# Working Through a Nanobody Interface on a MurR/RpiR Family Regulator

The target is a MurR/RpiR family transcriptional regulator from Shinella, possibly one domain of the full protein. The binder is a nanobody of 113 residues. Both chains are numbered sequentially from their first residue, so the binder's numbers are not those of a standard antibody scheme.

Target sequence: MPTIQKLKEQIARGEHSFGVEQQRALSLLFDHPDVAAFGRLPSVANRCGVSQTTIVHLAKKAGFLGFKEMRAAFQRHLLERSSYCSPQGSVD

Starting binder sequence: EVQLVESGGGVVQPGGSLRLSCVASRIIYNLFLMAWYRQTPGNQRDWLATIFSDGSKQYADSVKGRFTVSRDNAKNTVYLQMNSLRPEDTALYYCRDNARGYWGQGTLVTVSS

Folding the sequences together gives this model.
């Protein structure tokens, strides 16, 4: 299963061939990873302004089995960011 | 159809700075996956930097710390601030819409004494 960080790196380098609507949706989900991590497929599609089929196809093109696996990858991404960020003046 | 126009290239001494601009000639709802590349004669175009719609940025190791990509959505423009320029930065610089695959025509940067 690809990570969100790896996917962003591939997209940044132009190594993926997504359609315009797919890339717009991915960009919104990168901006708001909570939408991807905690949303149901219909609400994610509505928030991105695309069809549910578009969300499923972009998840598969990104290397996920489907929407549920992509959602899990975004959940993991958010947890990794929380776990590795310390407050200013760290108390760990 | 999107047309991308780079500007701001020129001749600069080593250690100098330049700011490149890339203007989309058509209104795009947002410029959400814009990148800068450069090309020297006889070589492939090298990726340099990308800016995402959320403002997050990624850089090639060769320019990290010296180049900064930024965006002004109101002007439909992406910038590349190039500092501490070296002779090896001499190249034709392109912007690219990595979402749609369109390239600009390029702007020449020459770093020489």

The binder sits on two stretches of the target. One runs through K8, E9, I11, A12 and R13; the other through V20, Q23, S27, F30 and D31. At the start, F32 and L33 in CDR1 pack on Q23, R24, S27 and I11. In CDR2, F52 packs on K8, A12 and F30, while T50, S53, D54, S56 and Q58 cover nearby residues. In CDR3, N98, A99 and R100 reach A12, Q23 and V20. Framework residues Y37 and W47 hydrogen-bond to the backbone of R13 and A12.

Every structure and binding outcome here comes from a computer model's prediction, not from an experiment. Each step is compared with the working design, the best one so far.

## Step 1: F to D at position 52

F52 lies in CDR2, where its ring packs on the target's K8, A12 and F30. Does F to D at position 52 make this nanobody a weaker binder of the target?

Prediction: Yes, weaker. The working design stays as it was. The model cannot place the variant reliably, so no new contacts can be read. A likely reason is that a small, charged side chain cannot replace the ring's hydrophobic packing.

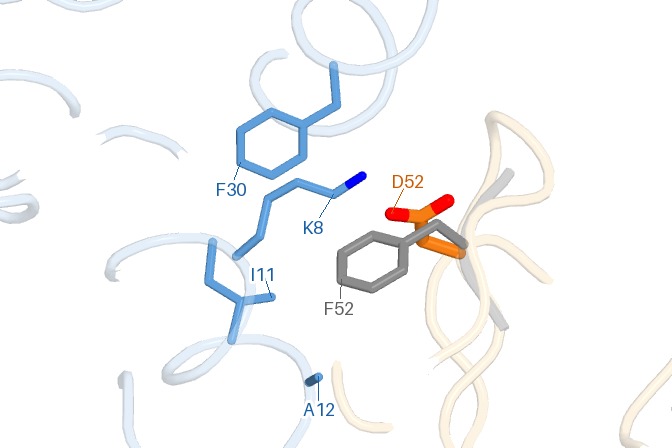
F to D at position 52, with the old side chain in gray, the new one in orange and target residues K8, I11, A12 and F30 in blue; the variant is laid onto the earlier design's pose. Here and below, any dashes link polar atoms that lie close in one sampled model; a bond that most other predictions lack is treated as absent in the text.

## Step 2: L to D at position 33 and A to L at position 99

L33 in CDR1 packs on the target's I11, and A99 in CDR3 packs on Q23. Would one anticipate the variant with both substitutions to bind the target less well than the working design?

Prediction: Yes, weaker binding is anticipated, and neither substitution is kept. Again the modelled pose is too uncertain to show what D33 or L99 touches. Placing a charge where leucine met I11 is a plausible cause, but the pair was made together and the blame cannot be divided.

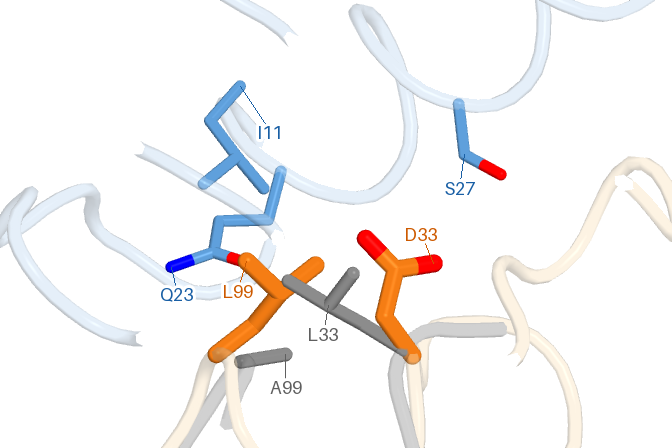
L to D at position 33 and A to L at position 99, with target residues I11, Q23 and S27; the variant is laid onto the earlier design's pose.

## Step 3: Q to I at position 58

Q58, in CDR2, packs on the target's E9 and A12. What happens to binding when it becomes isoleucine?

Prediction: It likely goes up, and by a large margin. I58 joins the working design. It still packs on E9 and A12 and now also on K8. The gain probably reflects a hydrophobic side chain suiting this surface better than a polar amide.

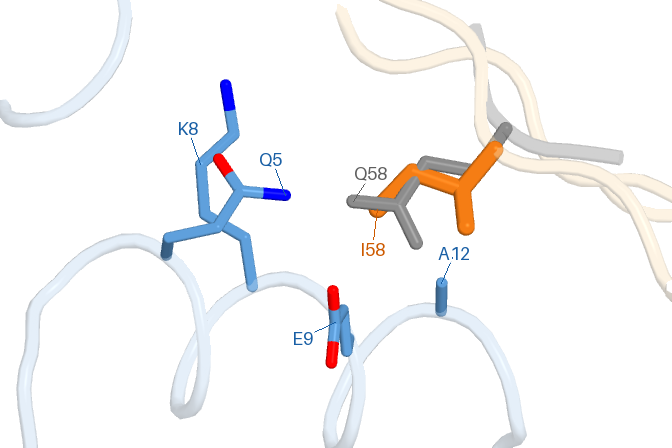
Q to I at position 58, with target residues Q5, K8, E9 and A12.

## Step 4: F to V at position 32 and L to V at position 33

Both residues are in CDR1. F32 packs on the target's Q23, R24 and S27, and L33 packs on I11. When you have a moment, how does the variant with both valines compare with the working design in its affinity for the target?

Prediction: It falls short of the working design, which is retained. V32 touches only S27, while V33 still packs on I11. Elsewhere, I58 no longer packs on K8. The smaller side chain at position 32 probably covers too little surface, though the two valines were not tested apart.

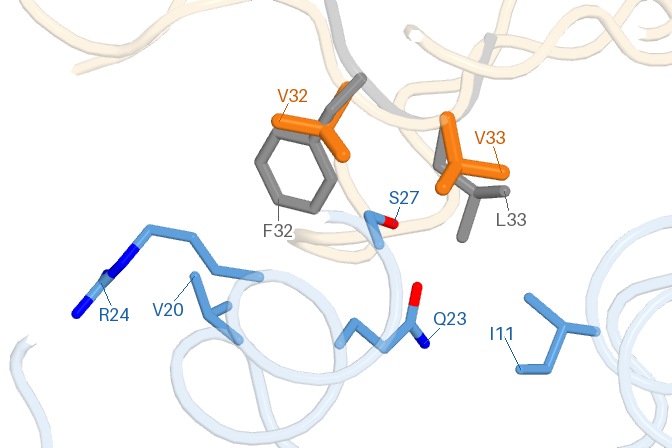
F to V at position 32 and L to V at position 33, with target residues I11, V20, Q23, R24 and S27.

## Step 5: I to L at position 58 and R to N at position 100

I58 packs on the target's K8, E9 and A12. R100, in CDR3, makes only slight contact with V20. I need a binder at least as good as the working design. Does this double variant clear that bar?

Prediction: No, it falls short, and I58 and R100 remain. L58 packs on the same three residues, and N100 makes the same slight contact with V20. The contacts do not explain the loss, and the pair leaves open which substitution causes it.

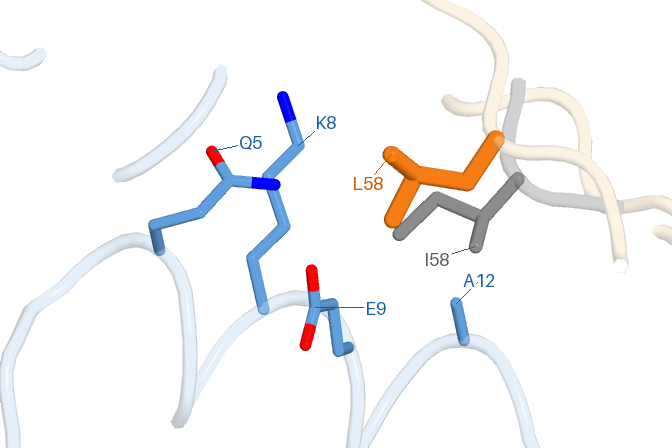
I to L at position 58, with target residues Q5, K8, E9 and A12.

## Step 6: N to Q at position 98

N98 is in CDR3, and its side chain hydrogen-bonds to the backbone of the target's A12. Does N to Q at position 98 make the nanobody a weaker binder?

Prediction: No, a stronger one. Q98 is carried forward. It keeps the hydrogen bond to A12's backbone, while D54 loses its own backbone hydrogen bond to D31. The longer side chain may simply fit this spot better, but the listed contacts show no clear source for the gain.

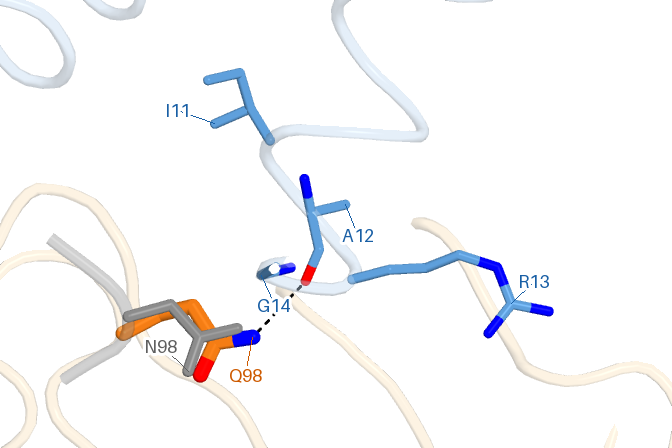
N to Q at position 98, with target residues I11, A12, R13 and G14.

## Step 7: F to W at position 52

In the working design, F52 packs on the target's K8, I11, A12 and F30. Would one anticipate the tryptophan variant to bind less well than the working design?

Prediction: Yes, much weaker binding is anticipated, so F52 stays. W52 packs on K8, I11, S27 and F30 but loses A12. I58 also gives up its packing on K8, and A99 its backbone hydrogen bond to Q23. Tryptophan is probably too bulky here, disturbing its neighbors.

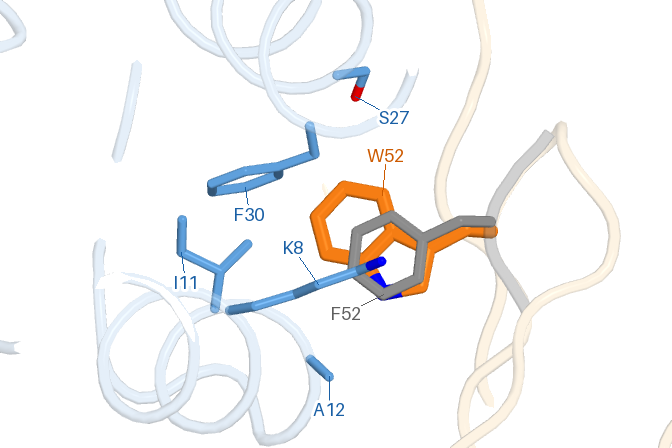
F to W at position 52, with target residues K8, I11, A12, S27 and F30.

## Step 8: F to Y at position 32 and D to A at position 54

F32 packs on the target's Q23, R24 and S27. D54, in CDR2, packs on D31, a residue of like charge. What happens to binding when both are replaced?

Prediction: It likely goes down, and the working design is unchanged. Y32 keeps only R24. A54 still packs on D31 and makes a backbone hydrogen bond to it. Reduced contact at position 32 may contribute, but the test does not separate the two substitutions.

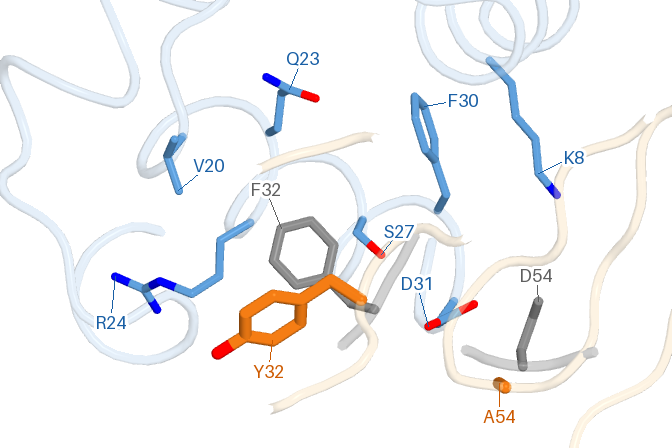
F to Y at position 32 and D to A at position 54, with target residues K8, V20, Q23, R24, S27, F30 and D31.

## Step 9: F to N at position 32 and A to L at position 99

F32 again packs on Q23, R24 and S27 of the target. A99 packs on Q23 and makes a backbone hydrogen bond to it. When you have a moment, how does this double variant compare with the working design in its affinity for the target?

Prediction: It falls far short, and both substitutions are dropped. The whole pose shifts. N32 hydrogen-bonds to S27 and its backbone, and L99 packs on H16, L26 and S27. D54 forms salt bridges with K8 and R81, and Q98 makes a backbone hydrogen bond to H16. However, F52 loses I11 and F30, and that lost hydrophobic packing may outweigh the new polar contacts.

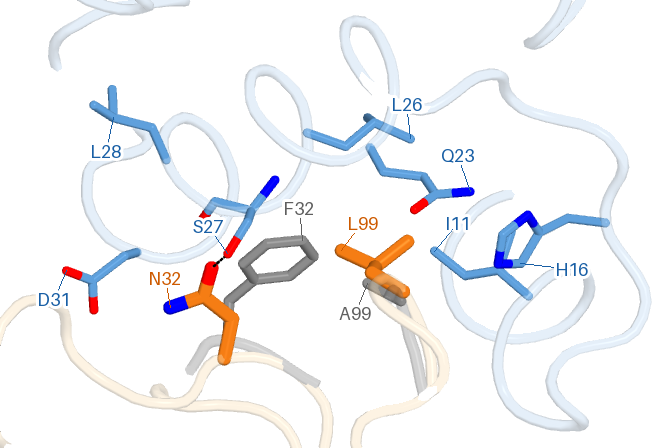
F to N at position 32 and A to L at position 99, with target residues I11, H16, Q23, L26, S27, L28 and D31; the old binder is laid onto the new pose.

## Step 10: T to S at position 50 and D to G at position 54

T50, in CDR2, packs on the target's A12 and hydrogen-bonds to its backbone. D54 packs on D31. I need a binder at least as good as the working design. Does this variant clear that bar?

Prediction: No, it falls far short, and T50 and D54 are kept. The model settles on no dependable pose, so the contacts of S50 and G54 are unknown. Glycine removes D54's side chain entirely, which may matter, but the serine could share the blame.

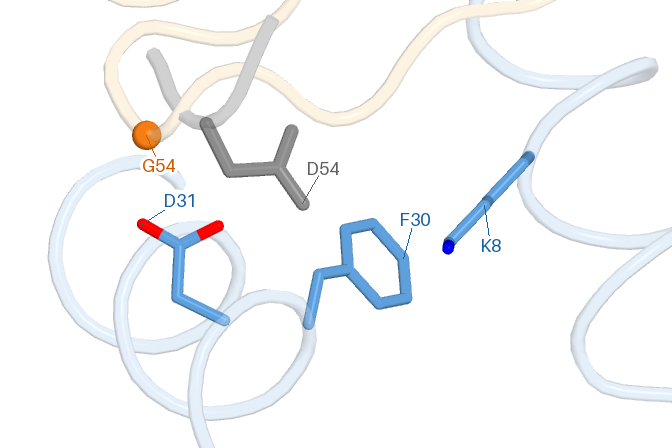
D to G at position 54, with target residues K8, F30 and D31.

## Step 11: F to N at position 52 and A to Q at position 99

F52 packs on the target's K8, I11, A12 and F30, while A99 packs on Q23 and adds a backbone hydrogen bond. Does making both substitutions give a weaker binder?

Prediction: Yes, a much weaker one, and neither is adopted. The variant's placement is unreliable, leaving no contacts to compare. Losing the ring at position 52 is a likely contributor, but Q99 was introduced at the same time.

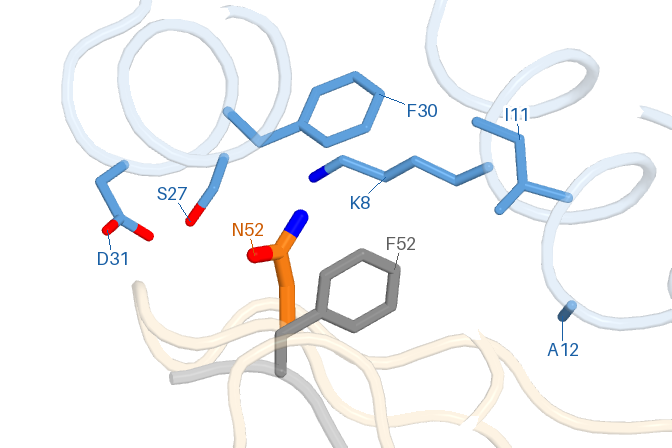
F to N at position 52, with target residues K8, I11, A12, S27, F30 and D31.

## Step 12: F to H at position 52

F52 keeps the same four packing partners: K8, I11, A12 and F30 of the target. Would one anticipate the histidine variant to bind less well than the working design?

Prediction: Yes, much weaker binding is anticipated, and F52 is retained. The model offers no trustworthy pose for H52. Histidine is aromatic but smaller and more polar than phenylalanine, so it probably suits this hydrophobic contact less well.

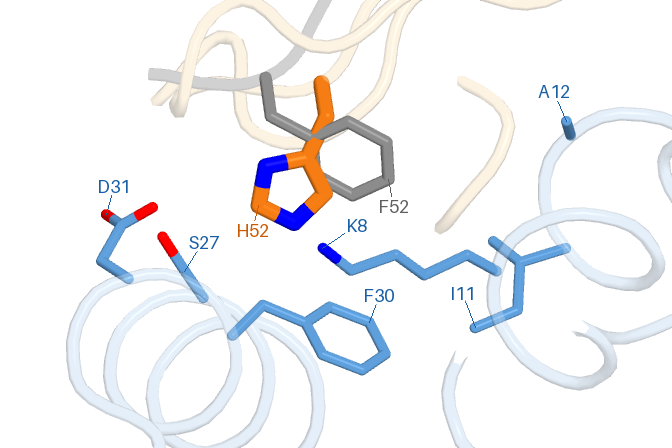
F to H at position 52, with target residues K8, I11, A12, S27, F30 and D31.

## Step 13: F to Q at position 52

The same phenylalanine, packed on the target's K8, I11, A12 and F30, now gives way to glutamine. What happens to binding?

Prediction: It likely goes down sharply, and the working design keeps F52. The predicted position of this variant is also too uncertain to interpret. Glutamine has some length but is polar and lacks a ring, a probable handicap beside I11 and F30.

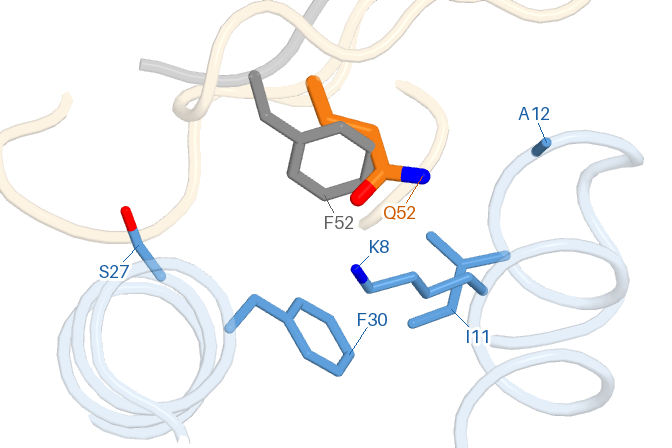
F to Q at position 52, with target residues K8, I11, A12, S27 and F30.

## Step 14: F to Y at position 32 and A to G at position 99

F32 packs on the target's Q23, R24 and S27. A99 packs on Q23 and makes a backbone hydrogen bond to it. When you have a moment, how does this pair compare with the working design in its affinity for the target?

Prediction: It outperforms the working design, and both substitutions are carried forward. Y32 keeps all three partners, while G99 makes only light contact with V20 and Q23. L33 now packs on Q23 too. D54 gains a salt bridge with K8 and a backbone hydrogen bond to D31, though it no longer packs on D31, and R100 loses V20. The new salt bridge may help; the separate effects of Y32 and G99 are unknown.

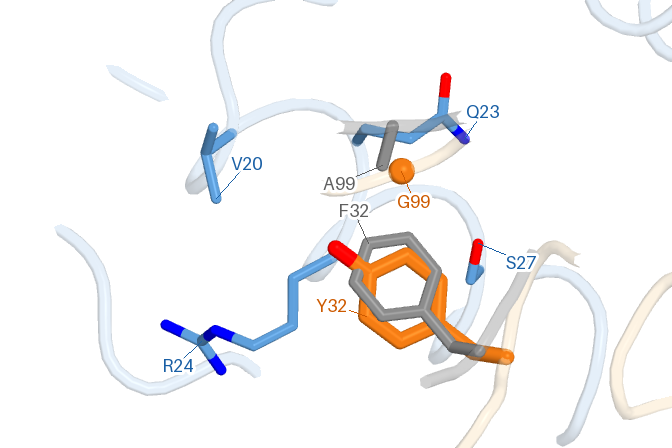
F to Y at position 32 and A to G at position 99, with target residues V20, Q23, R24 and S27.

## Step 15: Y to W at position 32 and I to F at position 58

Y32 packs on the target's Q23, R24 and S27, and I58 packs on E9 and A12. I need a binder at least as good as the working design. Does this variant clear that bar?

Prediction: Yes, and it surpasses it, so W32 and F58 enter the working design. W32 hydrogen-bonds to Q23 and packs on Q23, L26, S27 and F30. F58 packs on Q5, K8, E9 and A12. N30 gains a hydrogen bond to S27, and Q98 gains packing on G14 and a backbone hydrogen bond to H16; L33 loses Q23. Larger aromatic surfaces probably help, but their shares cannot be separated.

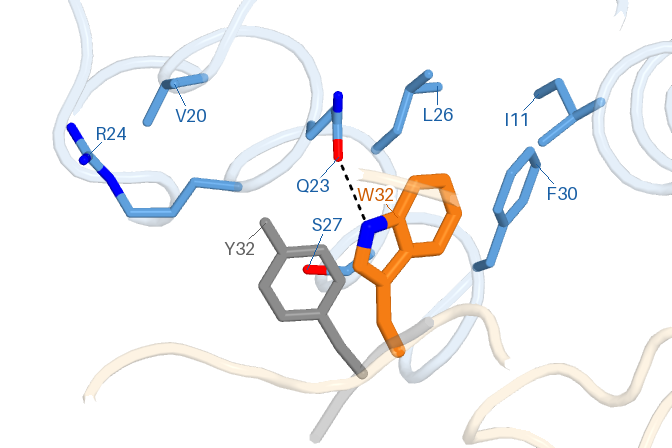
Y to W at position 32, with target residues I11, V20, Q23, R24, L26, S27 and F30.

## Step 16: F to K at position 58

F58 packs on the target's Q5, K8, E9 and A12. Does F to K at position 58 make the nanobody a weaker binder?

Prediction: Yes, much weaker, and F58 stays. K58 hydrogen-bonds to Q5 and packs on K8, E9 and A12. Elsewhere, Q98 loses its backbone hydrogen bond to H16, and R100 its packing on V20. Swapping a hydrophobic ring for a positive charge near K8 is a likely cost, despite E9 being close.

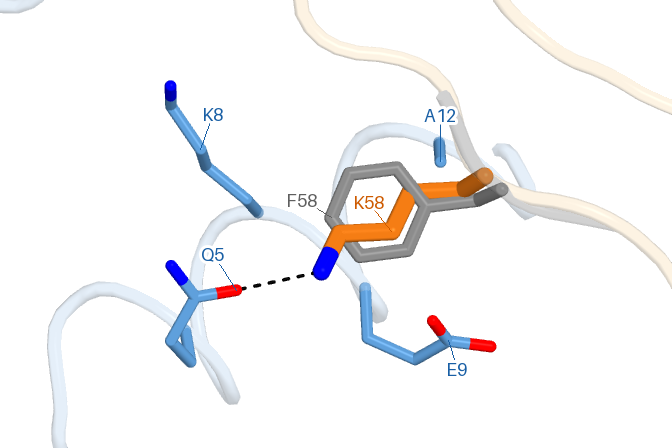
F to K at position 58, with target residues Q5, K8, E9 and A12.

## Step 17: F to E at position 58

The starting point is again F58, packed on the target's Q5, K8, E9 and A12. Would one anticipate the glutamate variant to bind less well than the working design?

Prediction: Yes, weaker binding is anticipated, and the substitution is not kept. E58 hydrogen-bonds to Q5 and packs on E9 and A12, but loses its packing on K8. It also brings a negative charge close to E9, a probable source of repulsion.

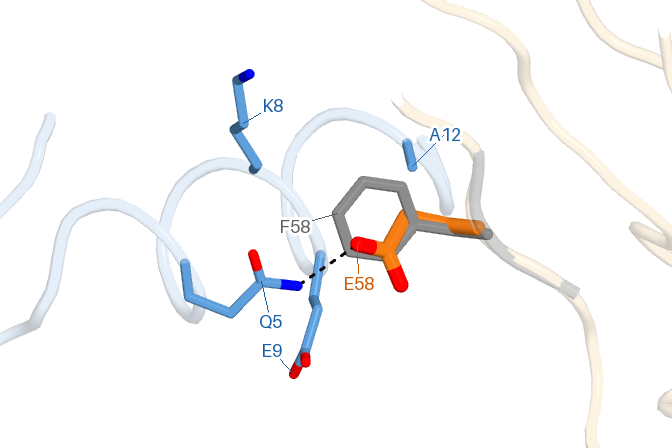
F to E at position 58, with target residues Q5, K8, E9 and A12.

## Step 18: N to L at position 30 and F to M at position 58

N30, in CDR1, hydrogen-bonds to the target's S27, and F58 packs on Q5, K8, E9 and A12. What happens to binding when both change?

Prediction: It likely goes down by a large margin, and the working design stands. L30 finds no lasting contact with the target, and M58 loses Q5. Y37 gains a hydrogen bond to R13's backbone, S53 trades its hydrogen bond to D31 for one to S27, and D54 loses its backbone hydrogen bond to D31. Losing N30's polar contact may hurt, but M58 could be equally responsible.

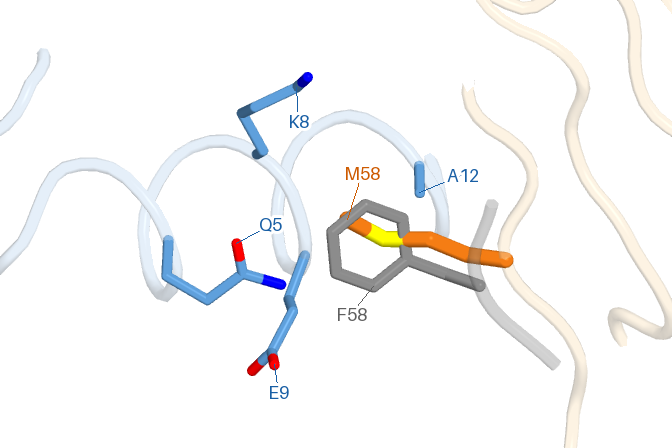
F to M at position 58, with target residues Q5, K8, E9 and A12.

## The best design

The best design is the one from step 15. It carries W32, F58, Q98 and G99 in place of the starting F32, Q58, N98 and A99, and is predicted to bind far better than the start.

Final binder sequence: EVQLVESGGGVVQPGGSLRLSCVASRIIYNLWLMAWYRQTPGNQRDWLATIFSDGSKFYADSVKGRFTVSRDNAKNTVYLQMNSLRPEDTALYYCRDQGRGYWGQGTLVTVSS

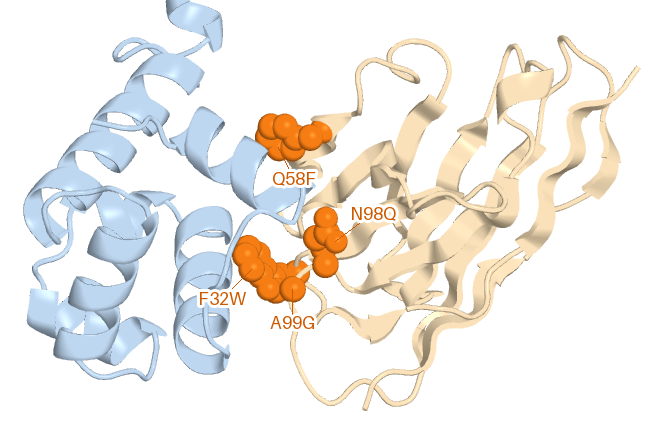
The whole final complex, with the target in pale blue, the binder in pale orange and the side chains that differ from the start as orange spheres.

## What this target wants from a binder

The predictions favor hydrophobic side chains at the center of the contact, with polar groups placed around them.

Position 52 gives the clearest lesson: keep phenylalanine against K8, I11, A12 and F30. Aspartate, histidine, glutamine and the larger tryptophan all lose when tested alone, and asparagine loses in a pair.

Position 58, facing Q5, K8, E9 and A12, favors a hydrophobic side chain. Isoleucine clearly improves on glutamine, and phenylalanine arrives in an improving pair. Lysine and glutamate each weaken the predicted binding. Leucine and methionine appear only in losing pairs, so their own effects remain open.

Position 32 seems to want a broad aromatic side chain against Q23 and S27. Tryptophan is in the best design, while valine and asparagine appear in losing pairs. Tyrosine falls in one pair and rises in another, so its partner matters, and no substitution here was tested alone.

In CDR3, glutamine at 98 is favored over asparagine, keeping the hydrogen bond to A12's backbone. Glycine at 99 belongs to an improving pair, while leucine and glutamine there appear only in losing ones. This hints that a small residue is preferred, without proving it.

Other positions are best left alone on present evidence. L33 packs on I11, T50 hydrogen-bonds to A12's backbone, N30 hydrogen-bonds to S27, and D54 forms a salt bridge with K8. Changes at these positions were tried only in pairs, and every such pair lost. The main things to avoid are polar or oversized replacements at 52 and charged ones at 58.